Engineer: Which surface of the flagellar protein FlbD does this antibody Fv cover?

The target is: MITLTRLSGSAFVLNSDLIERIDCTPDTVITLIDGKKYVVSESLETIVDAVRDYRSQVVAFGSQIAEAPPPPLRSARGNEPEHASSERSNLVPLARPHGEC

The starting design is: VH: EVQLVQSGAEVKKPGASVKVSCKASGYTFTNYWGHWVRQAPGQGLEWIGGIFIRDGRPKYRRKFQGRVTMTADTSTSTVYMELSSLRSEDTAVYYCTRLGDGDYAGGLEYWGQGTLVTVSS VL: DVQVTQSPSSLSASVGDRVTITCRSSQSIDDDDLENTLSWYLHKPGKAPQLLIYGISNRASGVPDRFSGSGSGTDFTLTISSLQPEDFATYYCLQRYMSGYTFGQGTKVEIK

The predicted pose of the binder on its target:
Amino acid sequence: MITLTRLSGSAFVLNSDLIERIDCTPDTVITLIDGKKYVVSESLETIVDAVRDYRSQVVAFGSQIAEAPPPPLRSARGNEPEHASSERSNLVPLARPHGEC
Amino acid sequence: EVQLVQSGAEVKKPGASVKVSCKASGYTFTNYWGHWVRQAPGQGLEWIGGIFIRDGRPKYRRKFQGRVTMTADTSTSTVYMELSSLRSEDTAVYYCTRLGDGDYAGGLEYWGQGTLVTVSS
Amino acid sequence: DVQVTQSPSSLSASVGDRVTITCRSSQSIDDDDLENTLSWYLHKPGKAPQLLIYGISNRASGVPDRFSGSGSGTDFTLTISSLQPEDFATYYCLQRYMSGYTFGQGTKVEIK
């Protein structure tokens, strides 16, 4: 999924796995596998880079999850909130999602 | 609210260059094209070109190709238009402008106050 | 580049008159083409242009309903159903085609 911009500035999300081709003639036009077309503000190069970045992040996060150790078993004692909060730093959130709308 | 505030009036000699600035506020700057339109005295409106801010890719009217450069500074939310090799017929009020919101068929809804550029010997 | 011609170049009219301005383009706007369009603007000396109509027939926010746009293909019309004192100005159409924009040469509406 990648975020794209209409000519008017409004954003939308496109399933990049459905892209058949991208043309610049002189508008940037995305053609999907079903023949549907979208005109977007981004350059052809920007879209190619966004798709590569998305796929690279999917692979990187998948590898990171597979290597993550199980969460440590914390004793269920309410051993004081401050200690429990320091253990939360072991849970690495995914890199800041670029899709913040 | 959307605001576009332009730099002040300029007086230039033929053959010089001018760079007009347009500071944007009230919207997500990188989502939009910045467009430039001018009006020479006694003449109609004329589109010069535009730039998609996020990727810095400009599109220029053919007659200005080679003389105009449009850039943006996302850190200051400012769009620039530089016109080189100035002639007397480049004397005009220069406007920055942005499309209104919508899916596709927008118009130029938001306008800067205009910048007078005078080219005289 | 697309060529856009307005007609008439100027007109004289009285308050209350119906005014019609036409815009003809060298490039047709197809019904199934959402990216190519035409808009109308009002311009008074010393002020920035004001959007009146976008997408051929949609009034911009705050624009009175005496303004209407119509047309298809290469021919487009702005109509002012009852001219008001504040409507004496120069009017422009603007066509977007592909990555370019072209203004008509303008129509000056003057008091008779």

Analyst: It covers the stretch from T5 to S10, the loop residue D27, and the strand and loop from V39 to S43. Every structure and binding outcome here is computed, with nothing measured. Antibody residues carry H: or L: for the heavy or light chain, target residues have no prefix, and numbering is sequential along each chain.

Engineer: What does H:N31Y do in CDR-H1?

Analyst: Predicted affinity falls. The asparagine only grazes T5 and G9, and with tyrosine the antibody has no reliable modelled pose. The ring may be too bulky for this spot.

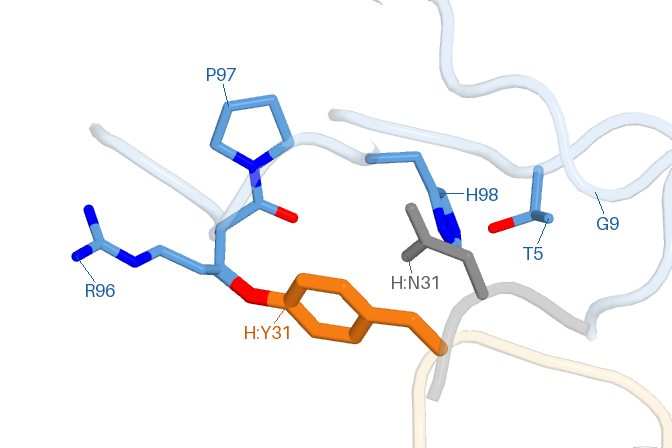
H:N31Y is shown with the old side chain gray, the new one orange, and target residues, including T5 and G9, blue. Throughout, dashed lines are the polar contacts of just the one model drawn; the discussion ignores those that don't recur across predictions.

Engineer: And L:R96S in CDR-L3?

Analyst: It is predicted to be deleterious. The arginine makes only marginal contact with L7, yet the serine variant cannot be placed with confidence. So faint a contact doesn't explain the loss.

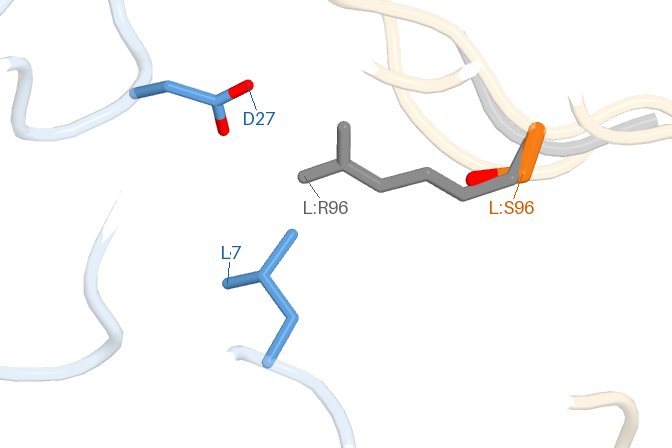
L:R96S is laid onto the earlier pose, beside L7 and D27.

Engineer: What about H:Y32F together with H:Y104F?

Analyst: The pair is predicted to be neutral, so the starting design stays. H:F32 keeps the packing against G9 but loses S8, while H:F104 leaves R6 and just brushes S8. New contacts elsewhere, with T46 and V39, may compensate.

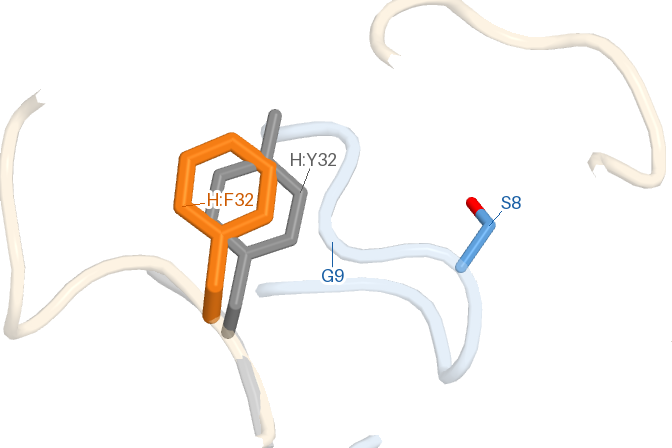
H:Y32F is shown with S8 and G9.

Engineer: How does H:D55E in CDR-H2 fare?

Analyst: Predicted affinity rises sharply, making this the best design so far. Aspartate hydrogen-bonds to the side chain and backbone of S43. Glutamate keeps those bonds, adds one to T46 in the helix, and packs against E42 and S43. Its extra methylene probably gives the same charge a more useful reach. L:M98 also settles against V39.

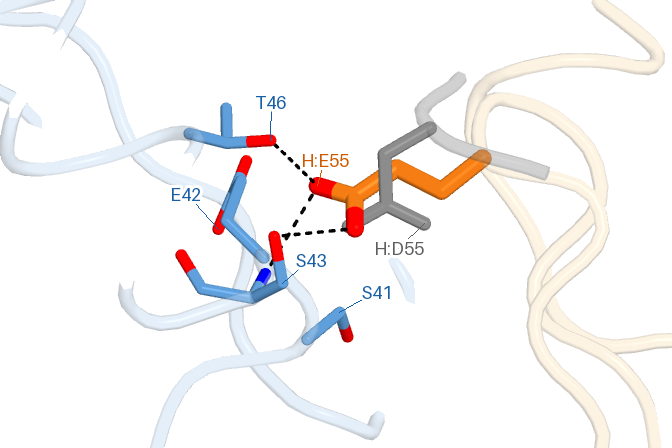
H:D55E is shown with S41, E42, S43 and T46.

Engineer: With that carried forward, what does L:E35L do in CDR-L1?

Analyst: Predicted binding is weaker. Glutamate lies against both L7 and V39, whereas leucine retains only V39. Although both partners are hydrophobic, a longer, unbranched side chain may span them better.

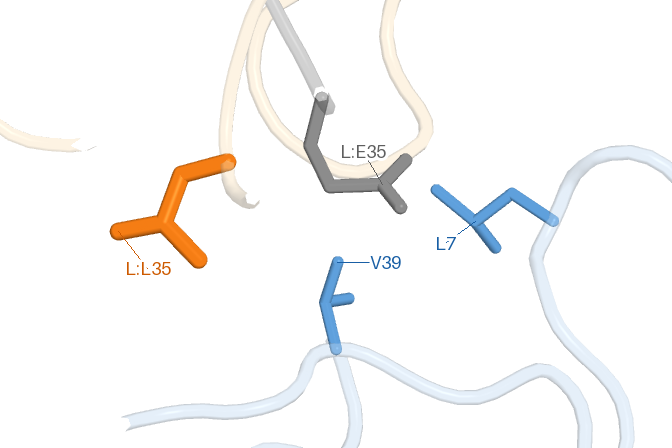
L:E35L is shown with L7 and V39.

Engineer: Suppose a step combines H:N31V and H:R57N.

Analyst: That variant underperforms in silico. Valine skims T5 and G9 much as asparagine does. In CDR-H2, H:N57 keeps arginine's hydrogen bond to the S41 backbone but loses its packing against S43, while H:E55 gains packing against T46. This step cannot assign the loss to either mutation.

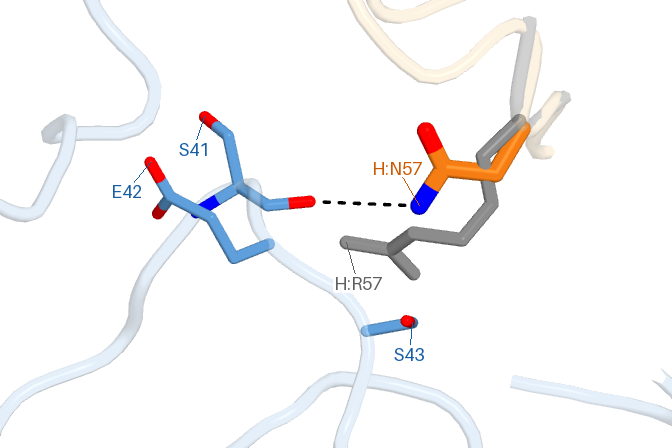
H:R57N is shown with S41, E42 and S43, the old binder laid onto the new pose.

Engineer: What happens with H:L99S in CDR-H3?

Analyst: The modelled interface deteriorates. Serine replaces leucine's packing against S8 with a hydrogen bond to that residue's backbone. Meanwhile H:Y32 loses G9, and the H:G102 backbone loses its bond to S10. The new bond apparently doesn't repay the disturbance around it.

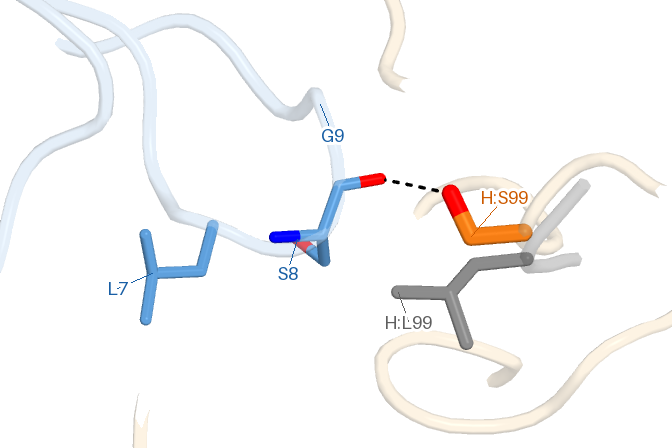
H:L99S is shown with L7, S8 and G9.

Engineer: And H:N31T with H:Y104N?

Analyst: Predicted affinity holds about level, and neither is kept. Threonine preserves the light touch on T5 and G9. H:N104 barely reaches R6, where tyrosine both packs and hydrogen-bonds, and the bond from H:G102 to S10 disappears. Those contacts seem dispensable, unless the threonine offsets their loss.

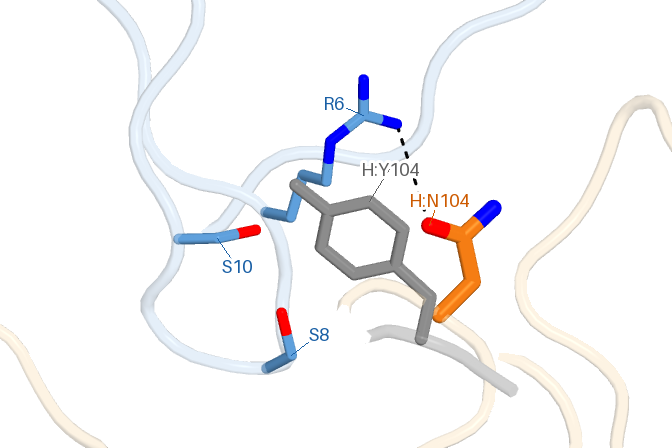
H:Y104N is shown with R6, S8 and S10.

Engineer: How does L:E35Q compare with the best design so far?

Analyst: It performs about equally in silico, so glutamate stays. Glutamine packs against R6 and L7 instead of L7 and V39, and hydrogen-bonds to the backbones of L7, S8 and V39, its amide offering a donor that glutamate lacks. Nearby, L:D33 gains a salt bridge to K36, and L:L34 meets K37 and V39. The added contacts don't explain the flat result.

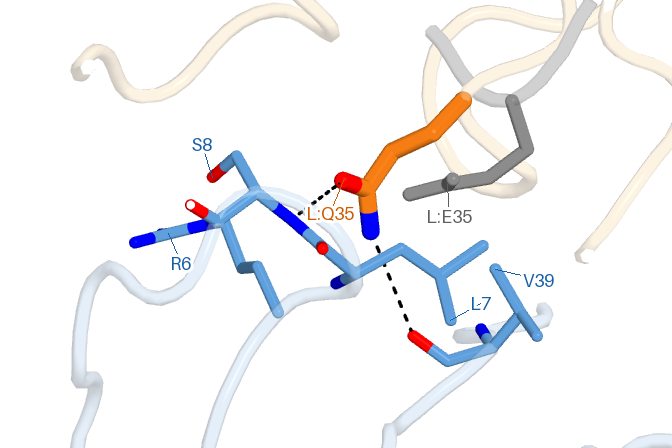
L:E35Q is shown with R6, L7, S8 and V39.

Engineer: What about H:W33I in CDR-H1?

Analyst: Predicted binding is far weaker. Tryptophan rests against L7 and S41 and hydrogen-bonds to S41, while the isoleucine variant has no trustworthy pose. Isoleucine offers neither the broad ring nor its hydrogen-bond donor, which suggests the tryptophan is an anchor.

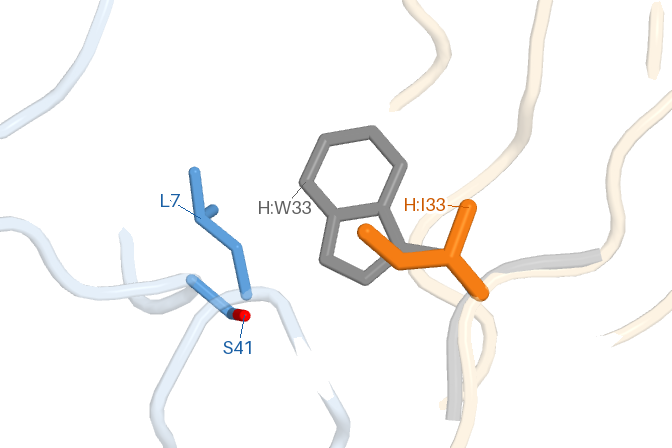
H:W33I is laid onto the earlier pose, beside L7 and S41.

Engineer: And L:S99T in CDR-L3?

Analyst: The modelled interface improves, and the mutation joins H:D55E. Serine hydrogen-bonds to D27. Threonine does too, also bonds to it through its own backbone, and packs against L7 and D27. The added methyl plausibly fills space while the hydroxyl keeps its partner. Elsewhere, L:L34 gains contact with K37, and L:M98 with V29.

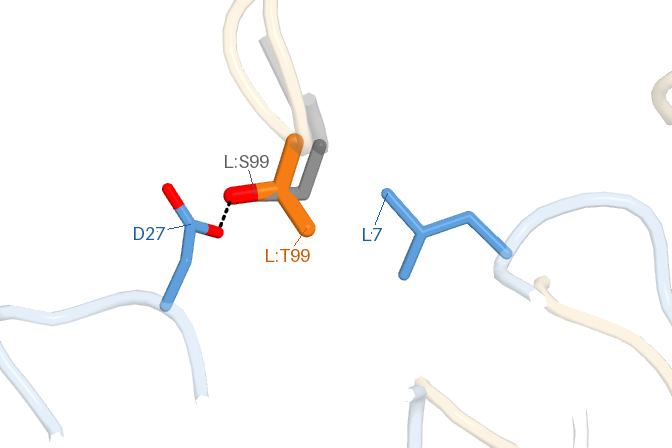
L:S99T is shown with L7 and D27.

Engineer: What comes of H:G102S plus H:A105G in CDR-H3?

Analyst: Together they are predicted to be neutral and are not carried forward. The H:G102 backbone bonds to S8 and S10, whereas serine merely grazes S8, and L:L34 loses K37. Neither H:A105 nor H:G105 contacts the target steadily. The lost contacts carry no evident net cost.

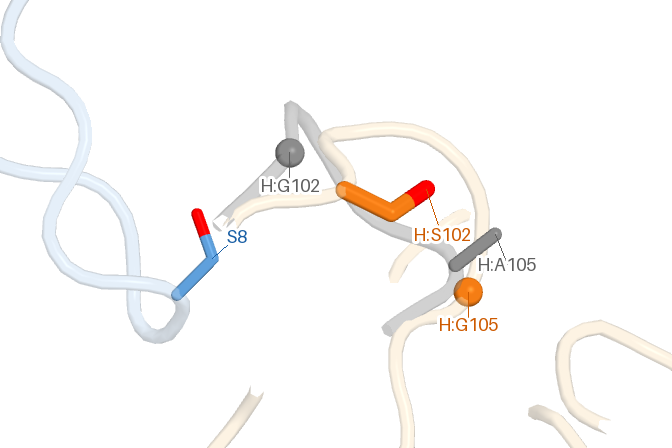
H:G102S and H:A105G are shown with S8.

Engineer: What about H:A105G plus L:G100R?

Analyst: This pair outperforms the best design so far in silico, and both mutations are kept. H:G105, like the alanine, has no steady contact, and L:R100 only brushes P26, where glycine has no lasting partner. Contacts from H:L99 to S8, H:G102 to S10 and L:L34 to K37 are lost, so contacts don't explain the gain. Loop flexibility or positive charge near D27 might contribute, but neither mutation is tested alone.

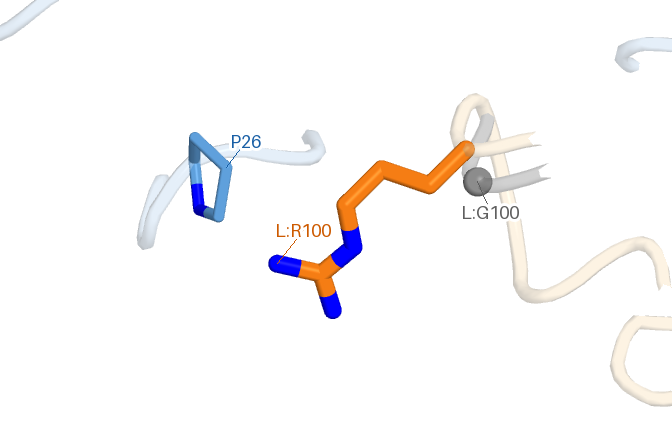
L:G100R is shown with P26.

Engineer: How do H:N31L and H:D103F fare together?

Analyst: Predicted affinity falls steeply. Leucine retains the faint contact with T5 and G9. In CDR-H3, phenylalanine loses aspartate's slight touch on S8, and elsewhere L:M98 loses V29. These small changes hardly explain such a drop. Exposing hydrophobic side chains in place of polar ones may be costly, at either position or both.

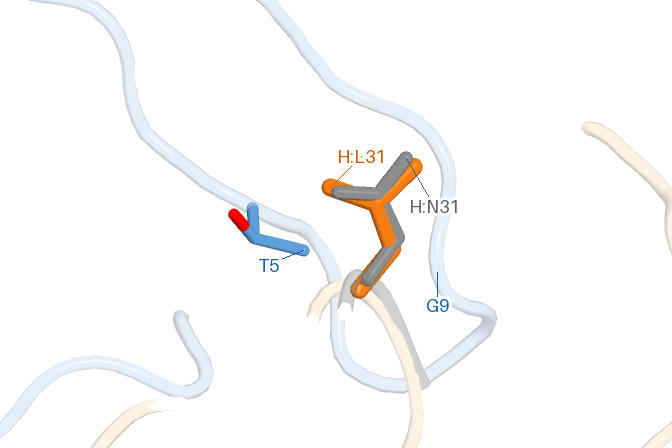
H:N31L is shown with T5 and G9.

Engineer: What does H:Y32L do?

Analyst: Predicted binding is essentially unchanged, so tyrosine stays. Its packing against S8 and G9 fades to a glancing contact with leucine, while H:D103 gains a hydrogen bond to S10 that may make up the difference.

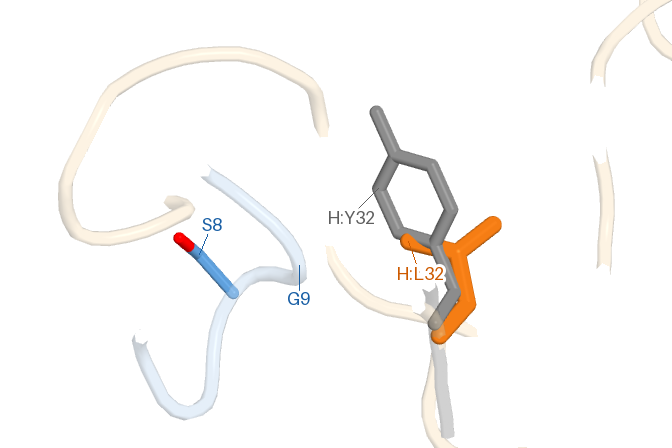
H:Y32L is shown with S8 and G9.

Engineer: And H:R57N by itself?

Analyst: It is predicted to be neutral and is not kept. Here arginine packs against S43 and C101 and bonds to the C101 backbone. Asparagine only skims S41, E42 and S43, and L:M98 loses V29. This hints that H:N31V contributes to the earlier pair's loss, although the surrounding design differs between these steps.

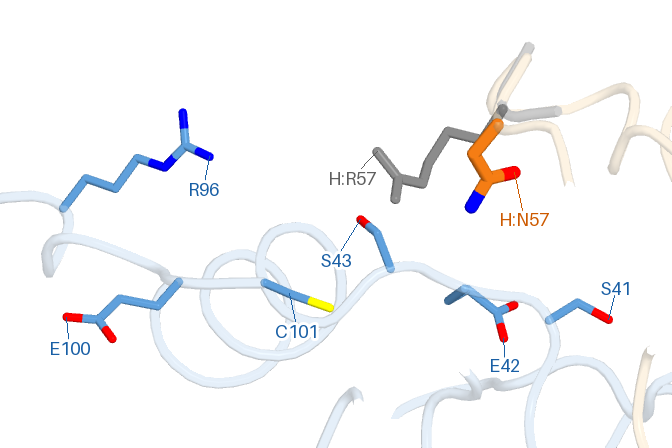
H:R57N is shown with target residues including S41, E42, S43 and C101.

Engineer: Which design is best overall?

Analyst: The one carrying H:D55E, H:A105G, L:S99T and L:G100R. Its predicted binding is far stronger than the starting design's, and its interface is modelled with confidence.

Its sequence is: VH: EVQLVQSGAEVKKPGASVKVSCKASGYTFTNYWGHWVRQAPGQGLEWIGGIFIREGRPKYRRKFQGRVTMTADTSTSTVYMELSSLRSEDTAVYYCTRLGDGDYGGGLEYWGQGTLVTVSS VL: DVQVTQSPSSLSASVGDRVTITCRSSQSIDDDDLENTLSWYLHKPGKAPQLLIYGISNRASGVPDRFSGSGSGTDFTLTISSLQPEDFATYYCLQRYMTRYTFGQGTKVEIK

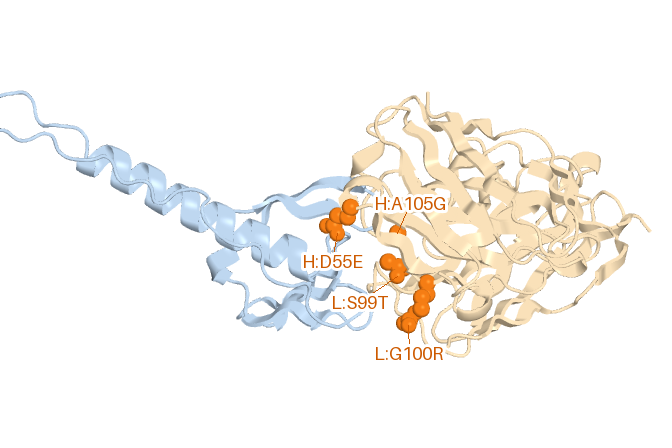
The whole final complex is shown with the target pale blue, the binder pale orange, and side chains that differ from the start as orange spheres.

Engineer: So what does this target want from a binder?

Analyst: The predictions favor tryptophan at H:33 against L7 and S41, glutamate at H:55 reaching S43 and T46, and threonine at L:99 packing against L7 while bonding to D27. They also favor H:G105 and L:R100 as a pair, and a long polar side chain, glutamate or glutamine, at L:35.

Around these, H:F52 lies against T5, S41 and E42, H:R54 forms a salt bridge with E42, and L:M98 covers D27, V29 and V39, though no step tests those residues. H:32, H:57 and H:104 appear to tolerate some change despite their contacts.

The predictions argue against replacing H:W33 with isoleucine, shrinking H:L99 or L:R96 to serine, and putting leucine at L:35. They also disfavor the variants with tyrosine, valine or leucine at H:31, especially leucine combined with H:F103, although only tyrosine is tested alone. The clearest predicted gains come from modest extensions that keep an existing hydrogen bond and add packing beside it.